# Substitutions in a minibinder for a probable terpene synthase

The target is probable terpene synthase 11 from Oleaceae.

Target sequence (possibly a single domain): MDKTICSKGIEELQERTRNALQRALDPMAAMELIDTLQWLGIAYNYEEEIDSWLNKLINWDAGDDLHATALRFRLLRTDGFPVSCDVFKKFMEKNGKFKESISQDTRGLLSLYEASSLGASGEDILLKP

Starting minibinder: SLEARAERGAEALDRLLAIVAPDASADDKLRFVESWRQLRESARAARYGKDDPAYLGEQERTELVVDRVRARLQ

In silico complex, binder last:
């Protein structure tokens, strides 16, 4: 393993990643990349680019996509932006249980579980099966 | 579990490489993996003392992620 090459590789990785954030085609692509960088523990290198996207997400409508709604919720809440749990009400029935159609949305349910871990203590709506 | 987190980390690294280096050879991808490992090591050293259990746990997860991605590229 060549330590000298890693310094140049680090700079190239950072430049390519910053460009990818700046050139993301839509909010969904940007959120997926931000989530990826957080899982890799390197999001701190791109604070300005990530903050720029988070500010755009404040007014962005995730529509009826549970995965997008949950990911937006988690990313904004993690950085201190207020987001109401009411954004999840469209995926729920009147009795407080999630709609049957949601049970087959594995990706969305995983994202929701991760979002519920962020707000678990005070937000019962996120804890319902 | 540590293995589940390592797998999710490996999937995340694969995704990043697909975005930032889509046409890269396996050798070039391995160089980016090493660059990521060094970024993680620097961040851990700056954030945690070397005897901190969180530092050791993150080091172990990082090594497992690297091993999984290297195996996939071979």
């Amino acid at each position: 393993m060549d330590k000298t090459i890693c310094s140049k590789g680090i700079e190239e990785l950072q430049e390519r990643t910053r460009n990818a954030l700046q050139r993301a085609l839509d909010p969904m692509a940007a959120m997926e990349l931000i989530d990826t960088l957080q899982w890799l523990g390197i999001a701190y290198n791109y604070e300005e680019e990530i903050d720029s996207w988070l500010n755009k997400l404040i007014n962005w409508d995730a529509g009826d996509d549970l995965h997008a709604t949950a990911l937006r919720f988690r990313l904004l809440r993690t950085d201190g932006f207020p987001v109401s749990c009411d954004v999840f009400k469209k995926f729920m029935e009147k009795n407080g249980k999630f709609k049957e159609s949601i049970s087959q949305d594995t990706r969305g349910l995983l994202s929701l579980y991760e979002a519920s871990s962020l707000g678990a203590s005070g937000e019962d709506i996120l804890l319902k099966p | 579990s540590l293995e589940a987190r390592a797998e999710r980390g490996a999937e995340a690294l694969d995704r990043l490489l697909a975005i930032v280096a889509p046409d890269a050879s396996a050798d070039d991808k391995l160089r980016f993996v090493e660059s990521w490992r060094q970024l993680r090591e620097s961040a851990r050293a700056a954030r945690y003392g070397k005897d901190d259990p969180a530092y050791l746990g993150e080091q172990e997860r990082t090594e497992l992620v690297v091993d999984r991605v290297r195996a996939r590229l071979q």

All structures and changes in binding described here are computed predictions, not measurements.

## Mutant 1

The pair p.Arg37Met/p.Arg40Phe is disfavored by the calculation. Both positions lie in the binder's second helix, where neither residue at 37 makes lasting contact with the target. Arg40 rests against the target's loop residue Gly41 and hydrogen-bonds to its backbone. Phenylalanine keeps the packing but cannot donate that bond, which may contribute to the setback.

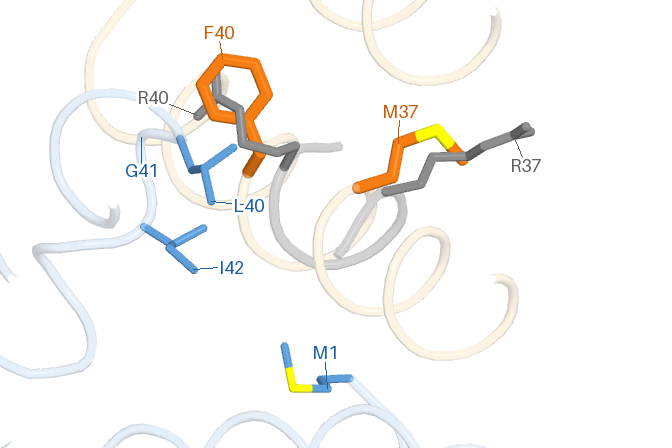
The p.Arg37Met/p.Arg40Phe substitutions near target Leu40, Gly41 and Ile42, with old side chains gray, new ones orange and target residues blue. Each close-up shows one of several predicted models, with close polar atoms joined by dashes; the text goes by what most predictions agree on, which may be fewer bonds.

## Mutant 2

With p.Leu16Ile/p.Arg61Pro, predicted binding is much weaker, and the binder cannot be placed reliably. Its Leu16, in the first helix, normally lies against target Leu40, while Arg61, in the third, only grazes target Trp39. Isoleucine branches closer to the backbone and may fit poorly, but a proline within a helix could be damaging by itself.

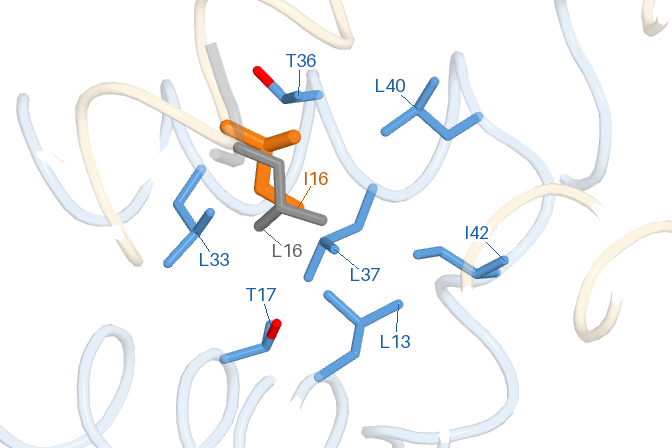
The p.Leu16Ile substitution beside target Leu33, Leu37 and Leu40.

## Mutant 3

The predicted effect of p.Arg8His/p.Val20Tyr is strongly negative. In the binder's first helix, Arg8 normally lies on target Trp39 and forms a salt bridge with Glu114, while Val20 sits against target Arg16 and Thr17. Histidine is short and mostly neutral, and tyrosine may be too bulky. With no trustworthy model of the complex, both explanations remain guesses.

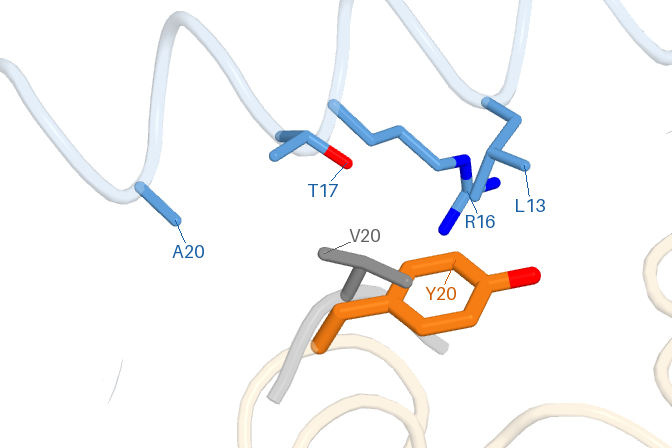
The p.Val20Tyr substitution, laid onto the earlier pose, near target Arg16, Thr17 and Ala20.

## Mutant 4

The combination p.Arg8Lys/p.Arg70Phe is predicted to be harmful. Lysine still covers target Trp39 but, despite its charge, loses the salt bridge to Glu114. Position 70, in the binder's third helix, stays clear of the target. Hydrogen bonds from binder Arg15 to target Thr36 and from binder Arg40 to target Gly41 also disappear, so the cost may be spread across the interface.

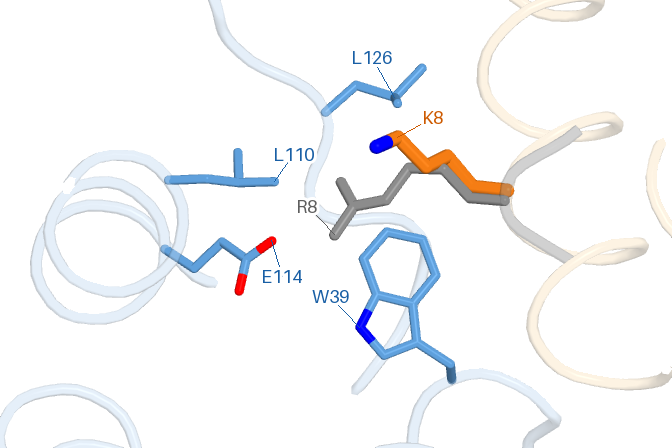
The p.Arg8Lys substitution near target Trp39 and Glu114.

## Mutant 5

The calculation strongly disfavors p.Leu16Val/p.Arg37Ala and finds no dependable binding mode. Binder Arg37 had no stable target contact to lose, which makes position 16 the likelier culprit. Valine is shorter than leucine and less comfortable in a helix, so it may fail to pack properly against target Leu40.

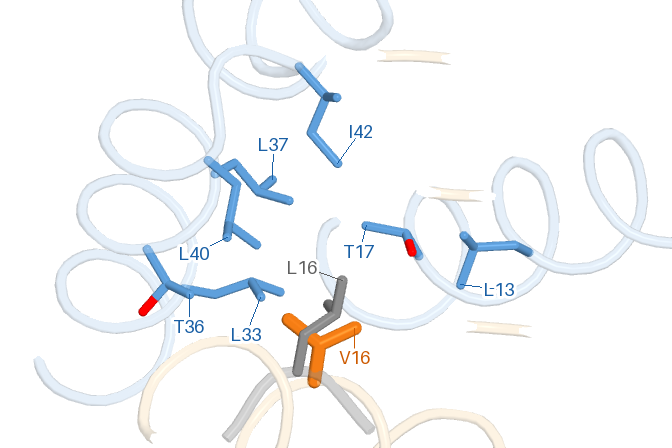
The p.Leu16Val substitution facing target Leu33, Leu37 and Leu40.

## Mutant 6

The pair p.Arg8Asn/p.Arg40Lys is predicted to be harmless, without displacing the starting design. Asparagine stays against target Trp39 but gives up the Glu114 salt bridge. Lysine loses the contacts with target Gly41 and merely brushes Leu40. Neither interaction seems indispensable, then, and their loss cannot fully explain mutants 1 and 4.

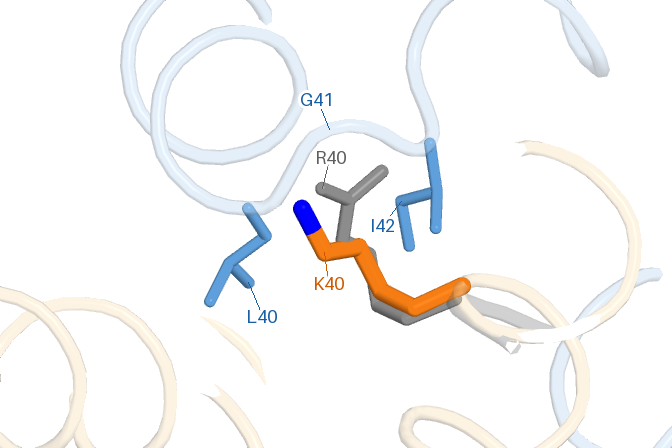
The p.Arg40Lys substitution beside target Leu40, Gly41 and Ile42.

## Mutant 7

Predicted binding is essentially unchanged by p.Arg15Glu/p.Arg37Lys. Glutamate in the binder's first helix hydrogen-bonds to target Thr36 just as arginine did, plausibly because a hydroxyl can both donate and accept. Lys37 does not engage the target. Binder Arg8, Leu39 and Arg40 lose their respective salt bridge, packing and hydrogen bond to target Glu114, Ile42 and Gly41, at no evident net cost.

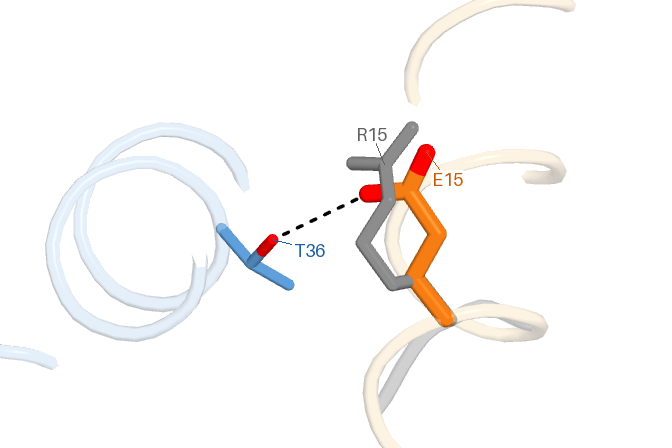
The p.Arg15Glu substitution next to target Thr36.

## Mutant 8

For p.Leu16Ala/p.Ile19Leu, the predicted effect is large and negative. Alanine hardly reaches target Thr36 and Leu40, giving up leucine's packing. One turn along the helix, Leu19 settles against target Leu33, which isoleucine only skimmed. Binder Arg40 also trades its Gly41 hydrogen bond for packing on target Leu40. These gains apparently cannot make up for the hydrophobic bulk removed at 16.

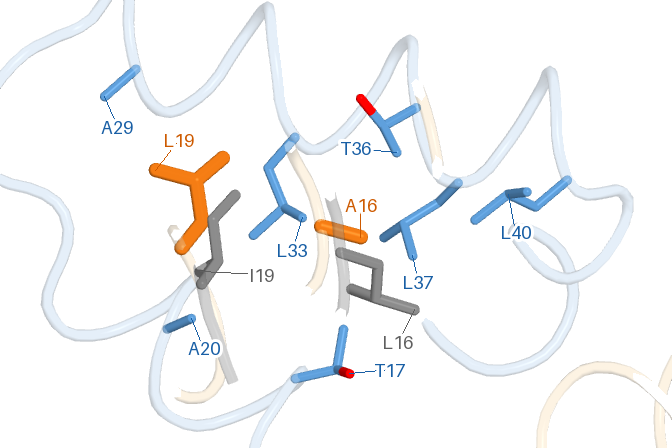
The p.Leu16Ala/p.Ile19Leu substitutions opposite target Leu33, Thr36 and Leu40.

## Mutant 9

With p.Arg15Gln/p.Arg37Ile, predicted binding is weaker. Glutamine preserves the hydrogen bond to target Thr36, and isoleucine remains out of contact. Binder Arg40 loses its bond to target Gly41, but mutant 7 tolerated that, so the contacts do not explain this result. The starting design remains the best design so far.

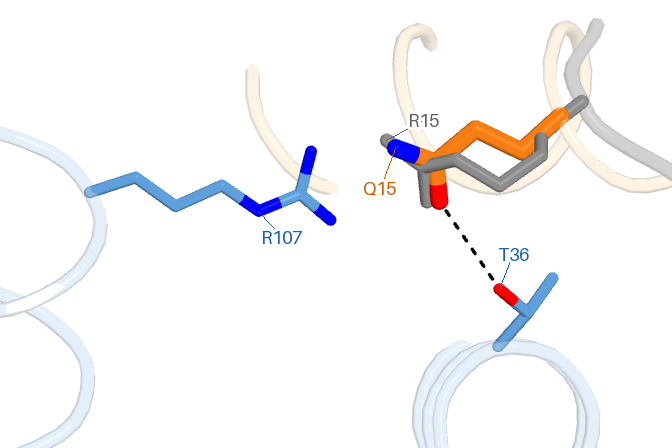
The p.Arg15Gln substitution near target Thr36 and Arg107.

## Mutant 10

The predicted effect of p.Phe32Trp/p.Leu39Asn, both in the second helix, is roughly neutral, although the binder shifts. Phe32 covered target Glu12, Leu13 and Arg16; tryptophan covers Gly9 and Leu13 and hydrogen-bonds to the Gly9 backbone. Asparagine gives up leucine's packing on target Ile10, Gln14 and Ile42 but hydrogen-bonds to Tyr44. Binder Ser35, Trp36 and Ala43 also lose contacts. The new polar interactions may offset the losses, but the mutant is not kept.

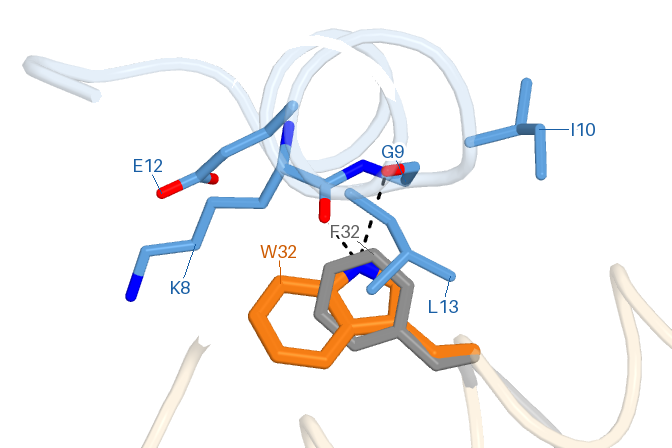
The p.Phe32Trp substitution, with the old binder laid onto the new pose, near target Gly9, Glu12 and Leu13.

## Mutant 11

The pair p.Val20Ile/p.Asp28Glu is favored by the calculation and becomes the best design so far. Isoleucine retains valine's packing on target Arg16 and Thr17 and the backbone hydrogen bond to Arg16. Glu28, in the second helix, makes no persistent contact here, and binder Leu39 leaves target Gln14. The contacts show no clear reason for the gain. Isoleucine may fill its space better, or glutamate may stabilize the helix.

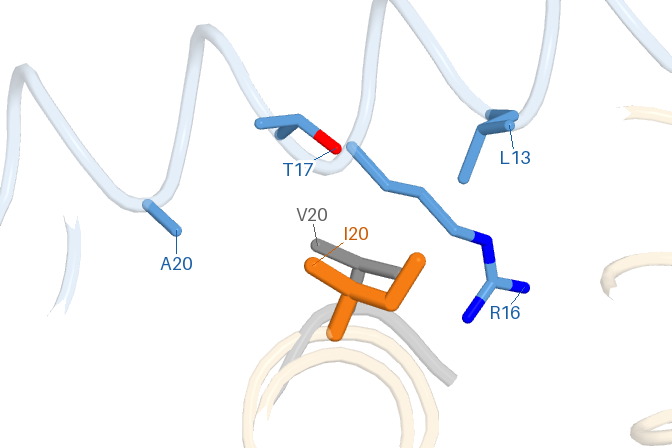
The p.Val20Ile substitution against target Arg16 and Thr17.

## Mutant 12

Added to this new background, p.Leu13Lys/p.Ser35Thr is predicted to be very harmful, leaving the binder's placement uncertain. Binder Leu13 normally packs against target Leu40, a poor environment for a charge. Binder Ser35 lies against target Ile10 and Leu13 and hydrogen-bonds to the Gly9 backbone, where threonine's extra methyl may not fit. Either substitution could be responsible.

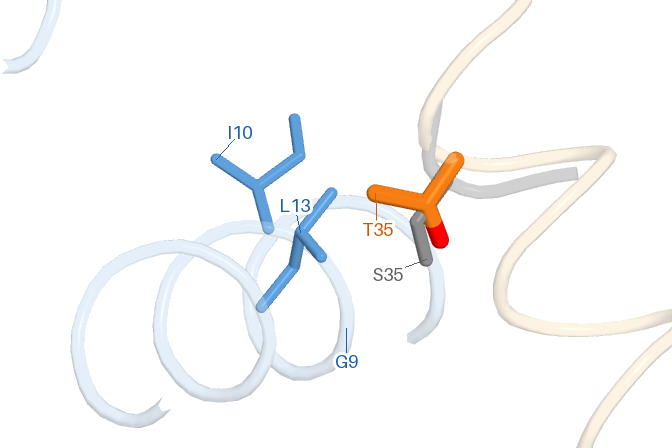
The p.Ser35Thr substitution beside target Gly9, Ile10 and Leu13.

## Mutant 13

Predicted binding is far weaker with p.Ile20Lys/p.Glu34Asp, and no credible complex emerges. Binder Glu34, in the second helix, had no regular target partner. Lysine at 20 replaces compact hydrophobic packing with a positive charge near target Arg16. Together with mutant 3, this suggests that position 20 prefers a modest aliphatic side chain.

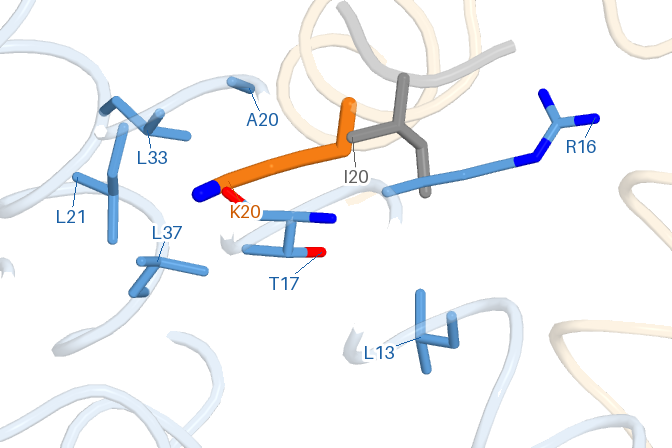
The p.Ile20Lys substitution, laid onto the earlier pose, near target Leu13, Arg16 and Thr17.

## Mutant 14

The combination p.Arg8Tyr/p.Leu16Ala is heavily disfavored by the calculation. The binder moves, and tyrosine exchanges the Glu114 salt bridge for hydrogen bonds to target Asp35 and Arg74, packing on Trp39 and Leu110. Leu16, which lies against target Leu37 and Leu40 in the best design so far, gives way to an alanine touching only Thr36.

Binder Ile19 and Ile20 reach target Leu33, but Ala12 and Trp36 lose their packing and hydrogen bond, respectively, to target Leu40, and Arg40 loses its bond to target Gly41. New peripheral contacts seem a poor replacement for the grip around Leu40.

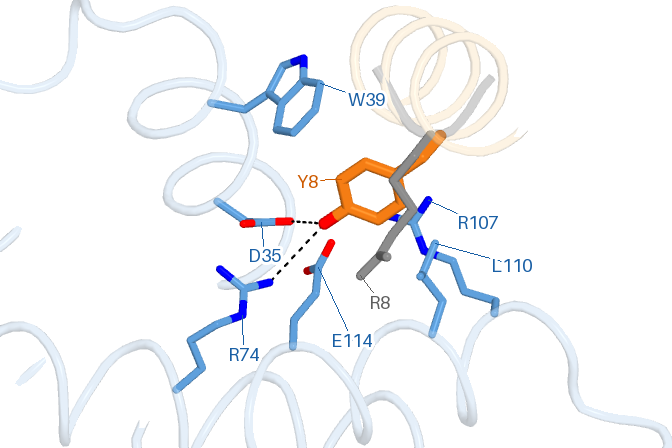
The p.Arg8Tyr substitution, with the old binder laid onto the new pose, among target Asp35, Trp39, Arg74 and Leu110.

## Mutant 15

The predicted effect of p.Arg8Tyr/p.Ala12Val is negative. Tyrosine keeps the contact with target Trp39 but cannot form the Glu114 salt bridge. Valine, in the first helix, extends alanine's contact with target Leu40 to Thr36 and Trp39. Since mutant 6 managed without the salt bridge, crowding by one or both new side chains may be the problem.

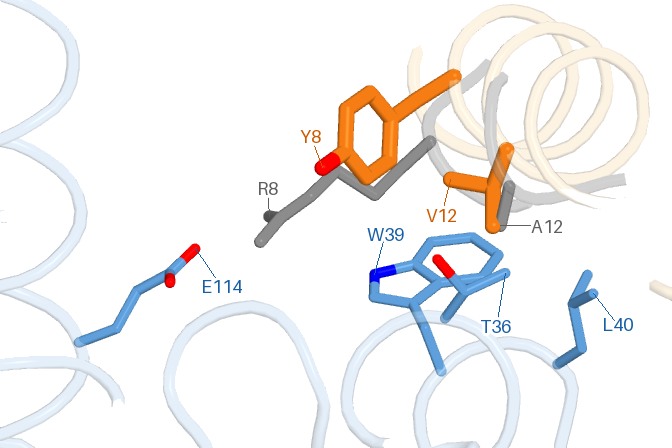
The p.Arg8Tyr/p.Ala12Val substitutions around target Thr36, Trp39, Leu40 and Glu114.

## Mutant 16

The pair p.Leu16Ile/p.Leu39Phe is predicted to be severely harmful. Isoleucine keeps target Leu40 but loses Leu37, while phenylalanine keeps target Ile42 and swaps Ile10 for Tyr44. The binder shifts, its Arg5, Glu58 and Arg61 meeting the target's C-terminal stretch. Meanwhile, binder Phe32 leaves target Arg16, and Ser35 leaves target Gly9 and Leu13. Even an isomer of leucine may have the wrong shape at 16, although phenylalanine could also drive the displacement.

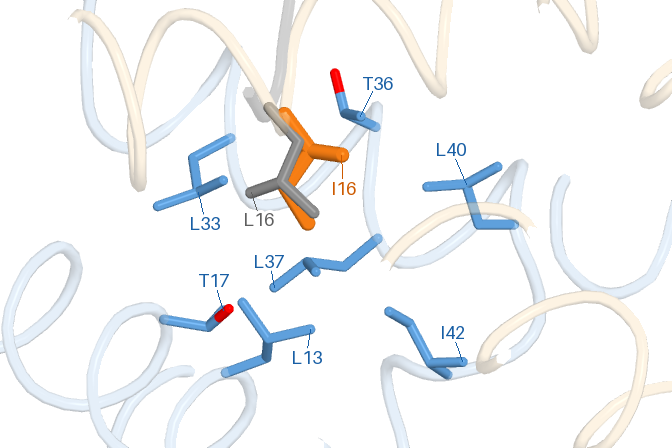
The p.Leu16Ile substitution near target Leu37, Leu40 and Ile42.

## Mutant 17

The combination p.Gly9Gln/p.Gln38Gly is predicted to be helpful and is kept. Glycine at binder position 9, in the first helix, scarcely met target Leu40; glutamine packs against target Trp39 and hydrogen-bonds to its backbone. In the second helix, Gly38 largely surrenders glutamine's contact with target Cys6, while binder Ser35 gains a hydrogen bond to the target's Ile10 backbone. The new Trp39 contact and a closer approach of the second helix could both contribute.

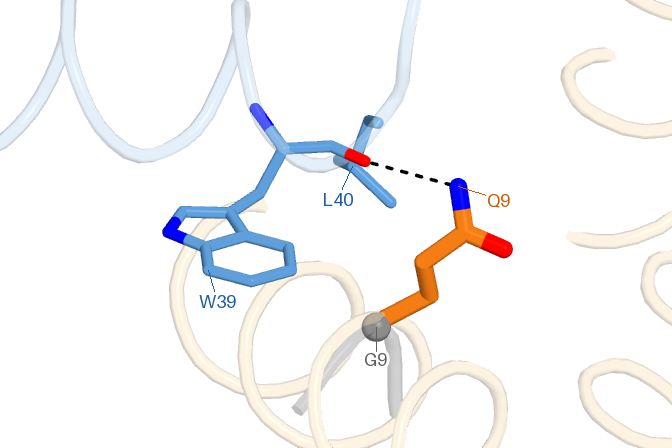
The p.Gly9Gln substitution beside target Trp39 and Leu40.

## The resulting design

The best design overall carries p.Gly9Gln/p.Val20Ile/p.Asp28Glu/p.Gln38Gly, from mutants 11 and 17. Its predicted binding is much stronger than that of the starting design, and its interface is modelled with confidence. Its Glu28 now forms a salt bridge with target Arg16, although it also lies near the like-charged Glu12.

Final sequence: SLEARAERQAEALDRLLAIIAPDASADEKLRFVESWRGLRESARAARYGKDDPAYLGEQERTELVVDRVRARLQ

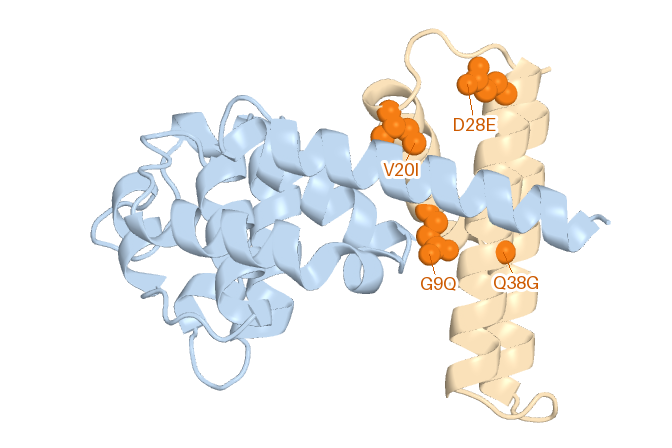
The final complex, with the target pale blue, the binder pale orange and side chains that differ from the start as orange spheres.

## What this target wants

The substitutions all came in pairs, so individual preferences are inferences. Above all, the predictions favor a fitted hydrophobic surface around target Leu40, supplied by binder Ala12, Leu13, Leu16 and Trp36. Leucine at 16 has the strongest support, since every mutant with isoleucine, valine or alanine there fares far worse.

Against the target's N-terminal helix, the predictions favor a compact aliphatic residue at binder position 20, an aromatic at 32 and a small hydrogen-bonding serine at 35. Binder Leu39 covers target Ile10 and Ile42, and Ala43 meets Tyr44, though asparagine at 39 is tolerated alongside Trp32. Glutamine at 9, reaching target Trp39, is favored together with glycine at 38.

The binder's polar positions 8, 15 and 40 appear more forgiving: some mutants lose the Glu114 salt bridge or Gly41 hydrogen bond without a predicted penalty. The calculations argue against shortening or reshaping Leu16, putting lysine at 13 or 20, adding bulk at 12 or 35, placing aromatics at 8 or 20, and introducing proline into a helix.